Biochemist: The target is an ankyrin repeat domain-containing protein from Enterobacteriaceae, possibly just one domain of it: MDLVMSLLQKGLLEKALDLAISESFFNATSPDGIKNALKAGYDINAVHNNGDNALFSCRTLEAMDCLLSYGINIHHINGHGRNALFHQKKPEILKKLIELGLDTSHTDTNGYTCIFEHYRNAEGLTELINAGCDINHIDKKGRNILFLPLSPEVLSVAIDAGCNVNQIDHSGKGFIDNVYDYELHDIILSHIDRFDRRTLHVDFCNLDSAFFLYYLTEHGFKIELNKGYFTI

The starting binder is a nanobody, numbered sequentially along its chain: EVQLVESGGGLVQTGGSLRLSCTASGSIVDLDTMGWYRQVPGTQYELVAGIDPFGDTTYEDSVKGRFTISRDNAKNTLYLQMNSLKPEDTGMYYCAGKDALTSDWSWGQGTQVTVSS

Predicted structure:
Amino acid sequence: MDLVMSLLQKGLLEKALDLAISESFFNATSPDGIKNALKAGYDINAVHNNGDNALFSCRTLEAMDCLLSYGINIHHINGHGRNALFHQKKPEILKKLIELGLDTSHTDTNGYTCIFEHYRNAEGLTELINAGCDINHIDKKGRNILFLPLSPEVLSVAIDAGCNVNQIDHSGKGFIDNVYDYELHDIILSHIDRFDRRTLHVDFCNLDSAFFLYYLTEHGFKIELNKGYFTI
Amino acid sequence: EVQLVESGGGLVQTGGSLRLSCTASGSIVDLDTMGWYRQVPGTQYELVAGIDPFGDTTYEDSVKGRFTISRDNAKNTLYLQMNSLKPEDTGMYYCAGKDALTSDWSWGQGTQVTVSS
Repeated sequence: MDLVMSLLQKGLLEKALDLAISESFFNATSPDGIKNALKAGYDINAVHNNGDNALFSCRTLEAMDCLLSYGINIHHINGHGRNALFHQKKPEILKKLIELGLDTSHTDTNGYTCIFEHYRNAEGLTELINAGCDINHIDKKGRNILFLPLSPEVLSVAIDAGCNVNQIDHSGKGFIDNVYDYELHDIILSHIDRFDRRTLHVDFCNLDSAFFLYYLTEHGFKIELNKGYFTI
Repeated sequence: EVQLVESGGGLVQTGGSLRLSCTASGSIVDLDTMGWYRQVPGTQYELVAGIDPFGDTTYEDSVKGRFTISRDNAKNTLYLQMNSLKPEDTGMYYCAGKDALTSDWSWGQGTQVTVSS
């Protein structure tokens, strides 16, 4: 009985050690976790999750520099067809990856570029735009980055970068047809002259969107409410 | 870090229905891709249903037409409506979501679904 429990505990400790080594390698914050994993027999190009190597998930420039010094494949493509620019969010890491020559125009298996991962990351998106990423890239359903649930800062960055505010998806909707965030409404209205006048196809109307939609009708838009229409 | 808490699991007869809920401790809009995963004891985790930031859904083939994933940002909750349940749907169901800013995944503790004959 005591021997059996000791063996079970040993097996649990070995699993815990394996997880700790994996965490220290793939989510490395310092060289120590990387060096320890290599001593334990990890390949510098080891993968986890859906084919990510440690370049996709390391947390600091110091850790990234360590991975580079051991010859990690900087052009690695994961199981979704993505390079590290899709997964790294910190502007200093993105800037370093760009300087190393990662392909900013690379598309994943669904036809997205890395900019689509930064719809709430204004600093990261700015680095990618400055590196020449196409802010007007369109997915297979006719949608650009504006169709995502943007932060206000990202909306401003995208508009200033020349993103097409008049993009219409394959369902006939633009990004402003169903925007319910008050902070986005103010930004849209400050750029109202850039928008083509058209009929908006709105799914529902709440108090914040009612003020926004009313203001749009004063600027020449028309509103059709999906299921149970009303005209403003 | 967003914490996810599942509820709505339980014991149900074949042909029955359950609705799983996953409530986020932070704002659910801070999670881009979310999904429901299940594990039958002694097997791998499998994606049951997923929903992306655009609202596009995906389903594992064996649940298509029976399960519906939905996301209610106002209630800060992800749902899985499970209809026409079968014994092979028995397992531990987990809610998971990816942080839009950090790309870190958050997982719930799981809720047990047991489908009896």

How does it sit?

Structural biologist: All three CDRs touch the target. In CDR2, F54 lies among the target's Y112, F116, R143, F147 and L148, and D56 pairs with target K141 and R143. CDR1 places D30 against target R120, while CDR3 pairs K98 with target E117 and D104 with target R59. Every structure and every effect on binding here is computed, with nothing measured.

Biochemist: Characterise the binding outcome of D32S.

Structural biologist: Improved binding is predicted. In CDR1, aspartate sits near another acid, target E117. Serine removes that pairing and still rests on target Y119, so relief of repulsion is a plausible reason. This becomes the baseline, the design that subsequent changes are made on and compared with.

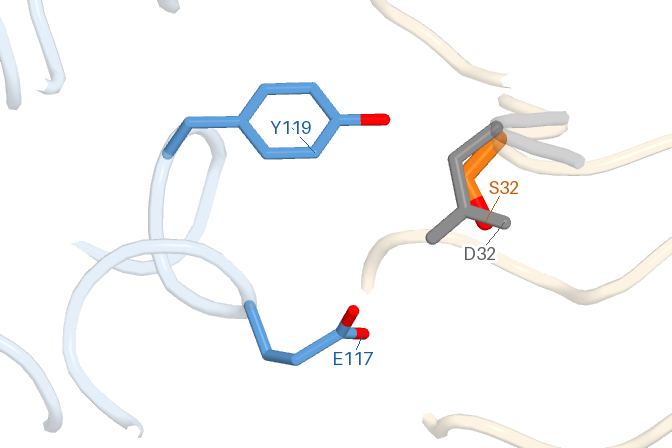
D32S beside target E117 and Y119, with the old side chain gray, the new one orange and target residues blue. Only one of the repeated predictions is pictured each time, with dashes for its possible hydrogen bonds; the text goes by what most predictions agree on, which may be fewer bonds.

Biochemist: Does D52W+L101F+S103T reduce binding?

Structural biologist: Yes, the prediction is far worse, with no reliable pose. In the baseline, the binder's D52 grazes target Y112, L101 rests on target R120, and S103 hydrogen-bonds to the backbone of target H87. All three grow, and the blame cannot be divided.

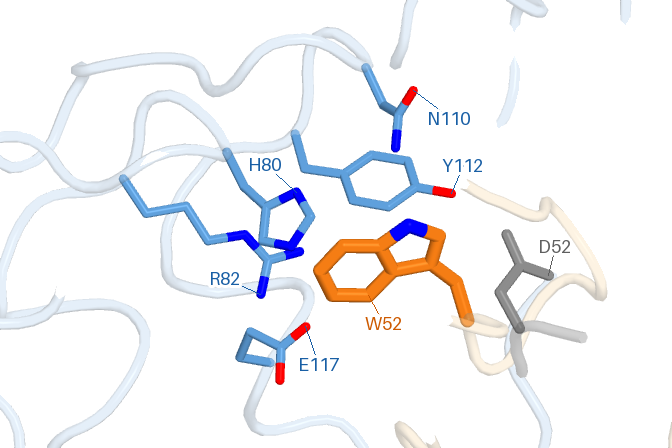
D52W near target H80, R82, Y112 and E117.

Biochemist: What's the binding outcome of T33Y?

Structural biologist: No meaningful shift is predicted. This CDR1 threonine has no steady contact, whereas tyrosine hydrogen-bonds to target R82 and E117. But the binder's K98 loses its salt bridge to E117, so gains and losses may cancel. The baseline keeps threonine.

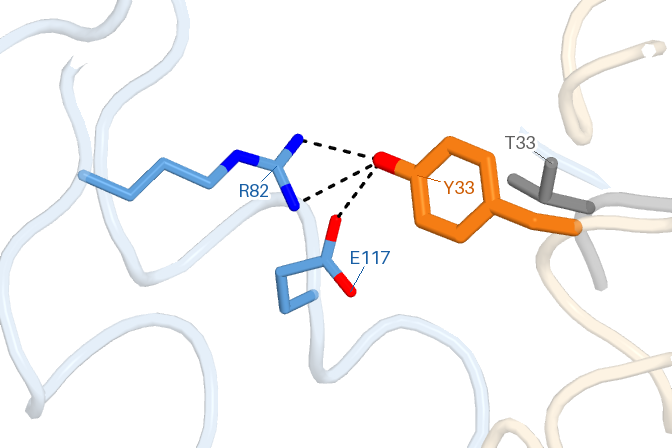
T33Y with target R82 and E117.

Biochemist: How would you characterise S32D+G55N+W105Y?

Structural biologist: Predicted binding is about unchanged, and the baseline stays. Binder positions 55 and 105 make no steady contact before or after. Aspartate returns beside target E117 without an evident net cost, which tempers the repulsion argument, unless the other changes compensate.

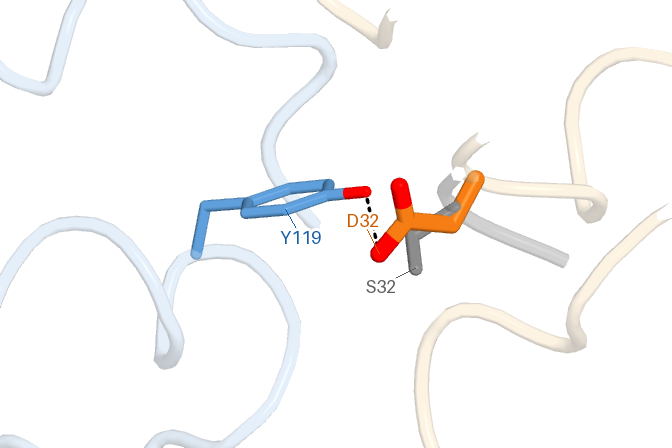
S32D next to target Y119.

Biochemist: Does F54Y reduce binding?

Structural biologist: Yes, the predicted loss is large, and no pose is trustworthy. The phenylalanine occupies a mostly hydrophobic pocket lined by target Y112, F116, F147 and L148. Tyrosine adds only a hydroxyl, so I infer that the pocket lacks room for it or cannot satisfy it when buried.

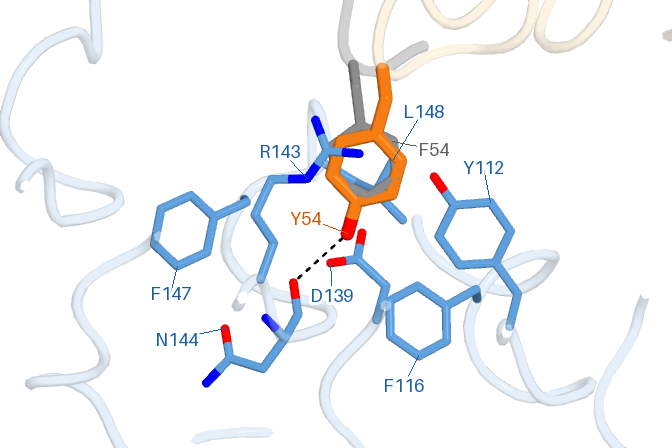
F54Y among target Y112, F116, R143, F147 and L148.

Biochemist: What's the outcome of D52T+F54L+K98R?

Structural biologist: A large predicted improvement, and a new baseline. The binder shifts its pose. Leucine keeps the phenylalanine's pocket partners and adds a backbone hydrogen bond to target R143. T52 now packs against and hydrogen-bonds to target Y112. At binder position 98, lysine pairs with target E117 but sits near the positive R82, whereas arginine pairs with the target's D52 and contacts its H87. The binder's S32 also gains a hydrogen bond to E117. No one change can claim the gain.

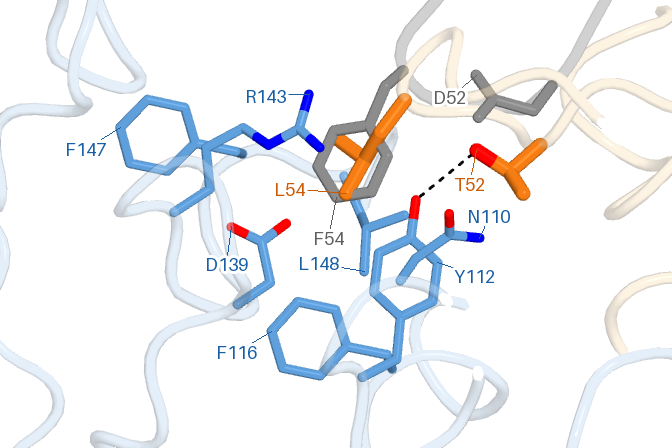
F54L and D52T with target N110, Y112, F116, R143, F147 and L148.

Biochemist: Characterise the outcome of A100L.

Structural biologist: Impaired binding is predicted, so alanine stays. Either residue at this CDR3 position touches target Y119 and R120 and makes a backbone hydrogen bond to target K89. With leucine, however, R98 loses its bridge to target D52 and S103 stops packing against K89. The extra bulk probably nudges the loop.

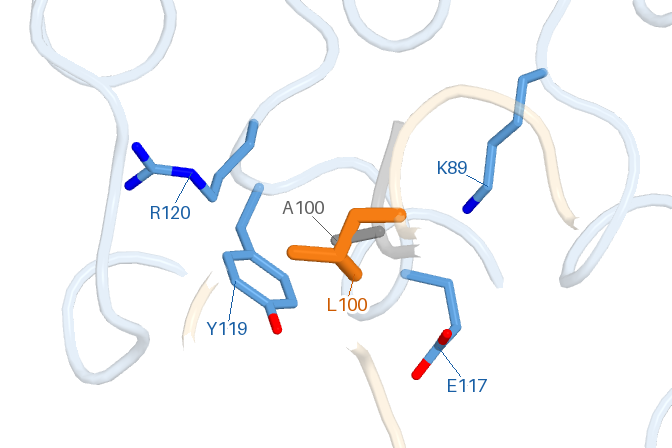
A100L near target K89, E117, Y119 and R120.

Biochemist: Does L31N+T33A+L54I+D104V reduce binding?

Structural biologist: Yes, sharply in the prediction, and no dependable pose emerges. The binder's L31 and T33 make only glancing contacts in the baseline. Valine cannot keep D104's salt bridge to target R59, and isoleucine, branching nearer the backbone, may fit the pocket poorly. Neither suspicion is isolated.

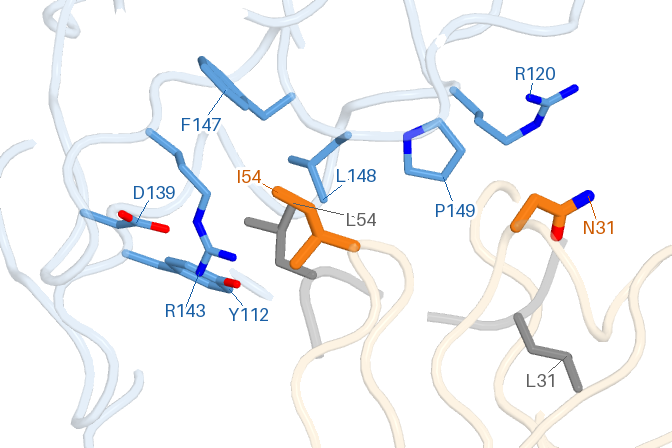
L54I and L31N with target Y112, R120, R143, F147, L148 and P149.

Biochemist: What's the outcome of V29D?

Structural biologist: A predicted improvement, which joins the baseline. Both side chains at this CDR1 position lie against target P149, so the contacts don't explain it. Attraction to nearby target R120 is only a guess.

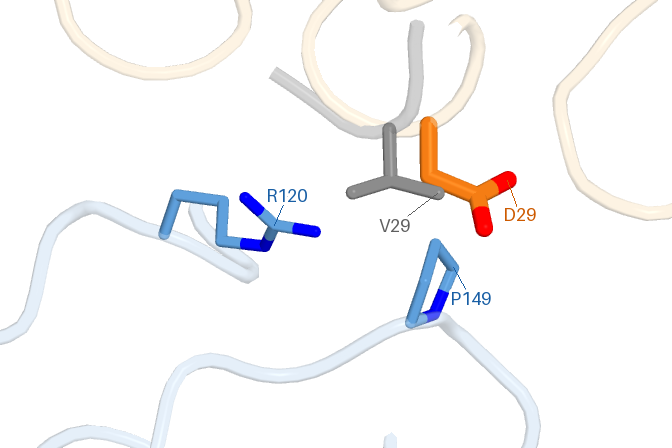
V29D near target R120 and P149.

Biochemist: Characterise L31M+S32Y+P53V.

Structural biologist: Predicted binding is greatly impaired. M31 grazes target Y119, just as leucine does. Y32 spreads over target R82, Y112, F116, E117 and Y119 but loses serine's hydrogen bond to E117. V53 loses proline's contact with target L148, and the binder's L54 loses both target F116 and its backbone bond to R143. Together, the changes seem to unseat the pocket residue.

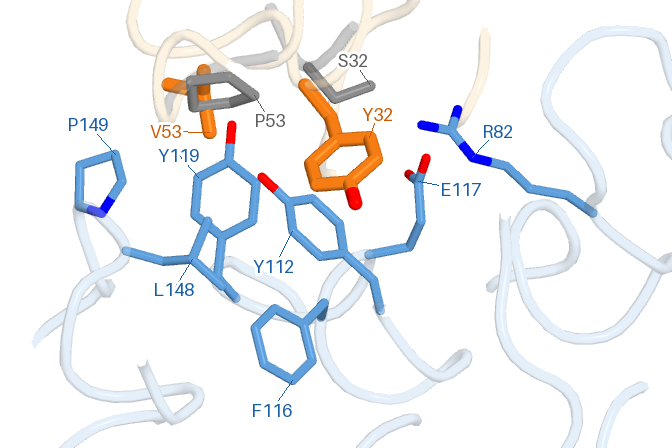
S32Y and P53V with target R82, Y112, F116, E117, Y119, L148 and P149.

Biochemist: Does D30S+T52Y+R98Y+W105L reduce binding?

Structural biologist: No, it increases predicted binding, and all four carry forward. Where threonine contacts target Y112, Y52 spans target H80, R82, N110 and Y112 and hydrogen-bonds to H80. Y98 trades arginine's salt bridge for hydrogen bonds to target N50 and D52, still resting on H87. The binder's T33 and framework Y37 gain hydrogen bonds to target E117 and H80, respectively. These gains may outweigh S30 giving up the bridge to target R120 and L105 keeping target N50 but losing N49.

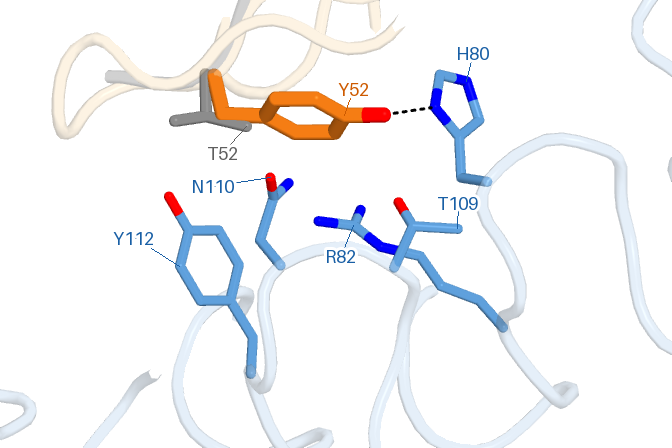
T52Y among target H80, R82, T109, N110 and Y112.

Biochemist: What's the outcome of L31I+T33D+T58D+L105W?

Structural biologist: A large predicted reduction. Binder positions 31 and 58 remain marginal, and 105 still touches target N50. D33 pairs with target R82 but brings a negative charge beside E117, to which threonine hydrogen-bonds. In CDR3, Y98 loses its bonds to target N50 and D52, and A100 loses its bond to target K89. The acid at 33 is a suspect, though it doesn't come alone.

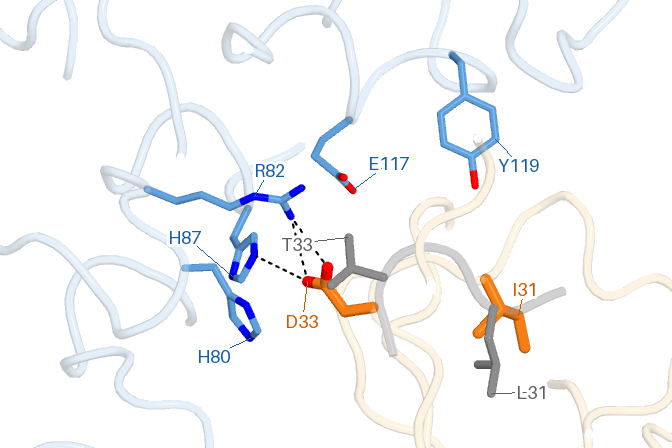
T33D and L31I with target H80, R82, H87, E117 and Y119.

Biochemist: Characterise D29E+S32F+Y52K+S103T.

Structural biologist: Severely impaired binding is predicted, without a credible pose. The binder's D29 only brushes target R120, but the others have more at stake. Phenylalanine cannot make S32's hydrogen bond to target E117, lysine puts a positive charge near target R82, and threonine may disturb S103's bonds to target H87 and K89. Any of these could contribute.

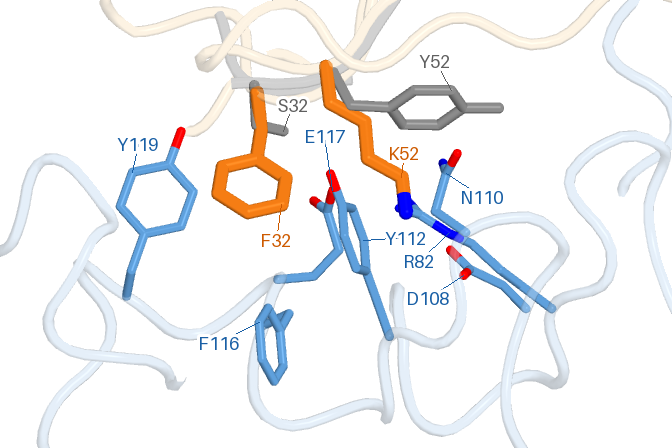
Y52K and S32F laid onto the earlier design's pose, near target R82, N110, Y112, F116, E117 and Y119.

Biochemist: Does L54S+Y98E+D104S reduce binding?

Structural biologist: Yes, the prediction is far worse and settles on no convincing pose. Serine at 54 would leave the pocket largely empty, and glutamate at 98 would face the acidic target D52. The binder's D104 now only skims target R59, so the first two are likelier causes.

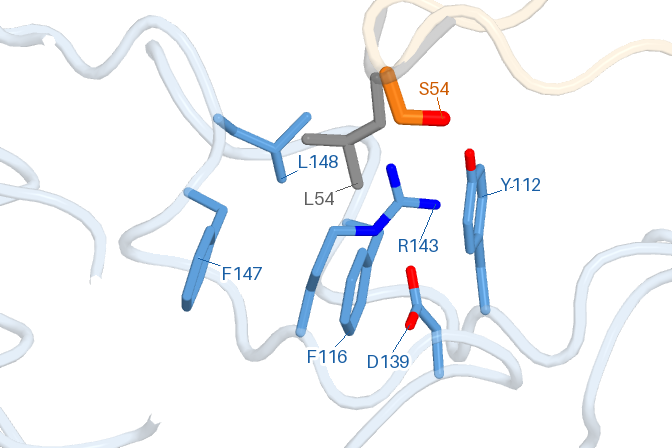
L54S laid onto the earlier design's pose, among target Y112, F116, R143, F147 and L148.

Biochemist: What's the outcome of Y52D?

Structural biologist: A predicted reduction, so tyrosine stays. Aspartate hydrogen-bonds to target Y112 but gives up target H80, R82 and N110, and the binder's L54 loses contact with Y112. This lone change suggests that tyrosine's broad ring and hydroxyl suit these polar loops better than a short acid does.

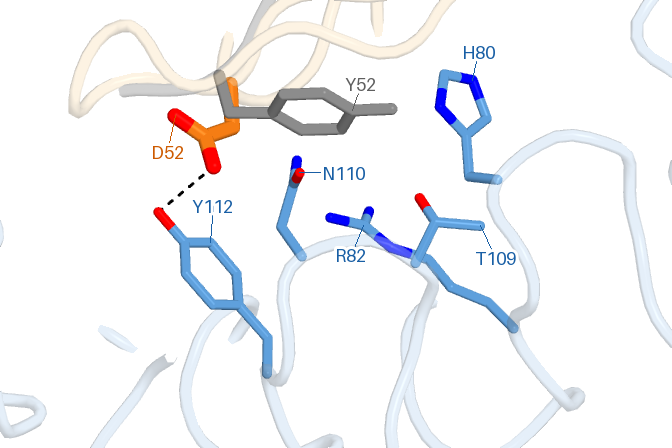
Y52D with target H80, R82, T109, N110 and Y112.

Biochemist: Characterise L54W.

Structural biologist: Predicted binding is greatly impaired, with no believable pose. Leucine fits among target Y112, F116, R143, F147 and L148. Tryptophan is probably too large, consistent with the pocket taking phenylalanine but not tyrosine.

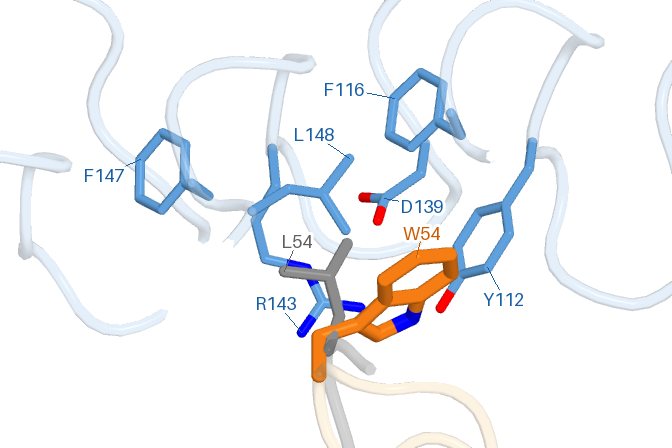
L54W laid onto the earlier design's pose, among target Y112, F116, R143, F147 and L148.

Biochemist: Does L101Q reduce binding?

Structural biologist: No, predicted binding holds, and the baseline is kept. Both side chains merely brush target K89, R120 and N121, so this CDR3 position seems to contribute little.

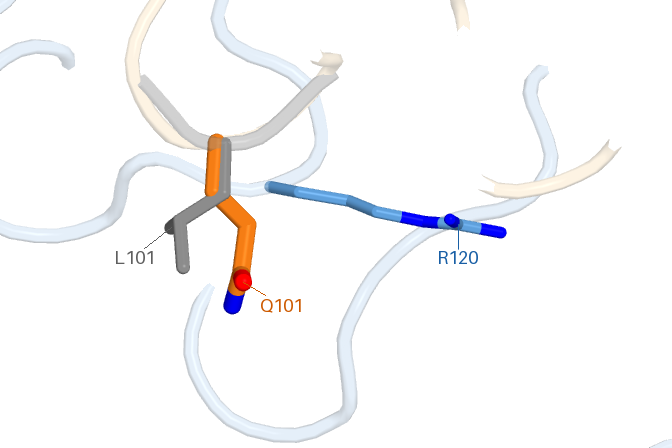
L101Q beside target R120.

Biochemist: Which design comes out best overall?

Structural biologist: The one carrying V29D+D30S+D32S+D52Y+F54L+K98Y+W105L, with a confidently modelled interface and far better predicted binding than the start: EVQLVESGGGLVQTGGSLRLSCTASGSIDSLSTMGWYRQVPGTQYELVAGIYPLGDTTYEDSVKGRFTISRDNAKNTLYLQMNSLKPEDTGMYYCAGYDALTSDLSWGQGTQVTVSS

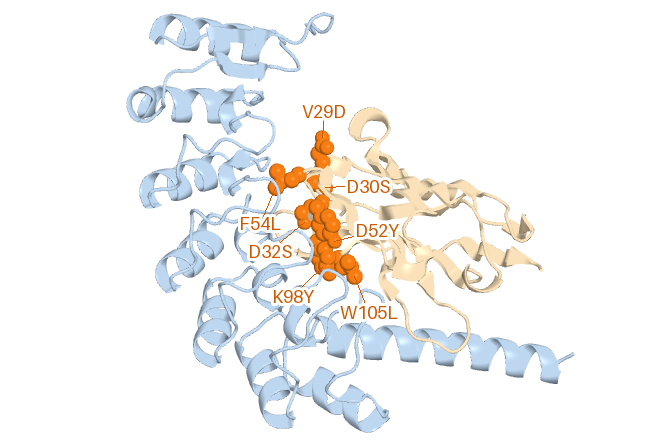
The whole final complex, with the target pale blue, the binder pale orange and side chains that differ from the start as orange spheres.

Biochemist: What does this target want from a binder?

Structural biologist: The predictions favor a medium-sized hydrophobic residue at binder position 54, leucine in the best design, in the pocket formed by target Y112, F116, R143, F147 and L148. Beside it, P53 covers target Y119, L148 and P149, and D56 pairs with target K141 and R143. They favor tyrosine at 52, across the target's H80 to Y112 loop surface. The best design also uses Y98 to hydrogen-bond to target N50 and D52, and small hydroxyl residues elsewhere: S32 and T33 for target E117, and S103 for target H87 and K89. Aspartate beats valine at 29, for unclear reasons, while 101 accepts glutamine.

They disfavor tyrosine or tryptophan at 54, aspartate in place of Y52, and leucine in place of A100. Aromatics at 32 and acids at 33 or 98 also look risky, though that evidence comes only from combined changes.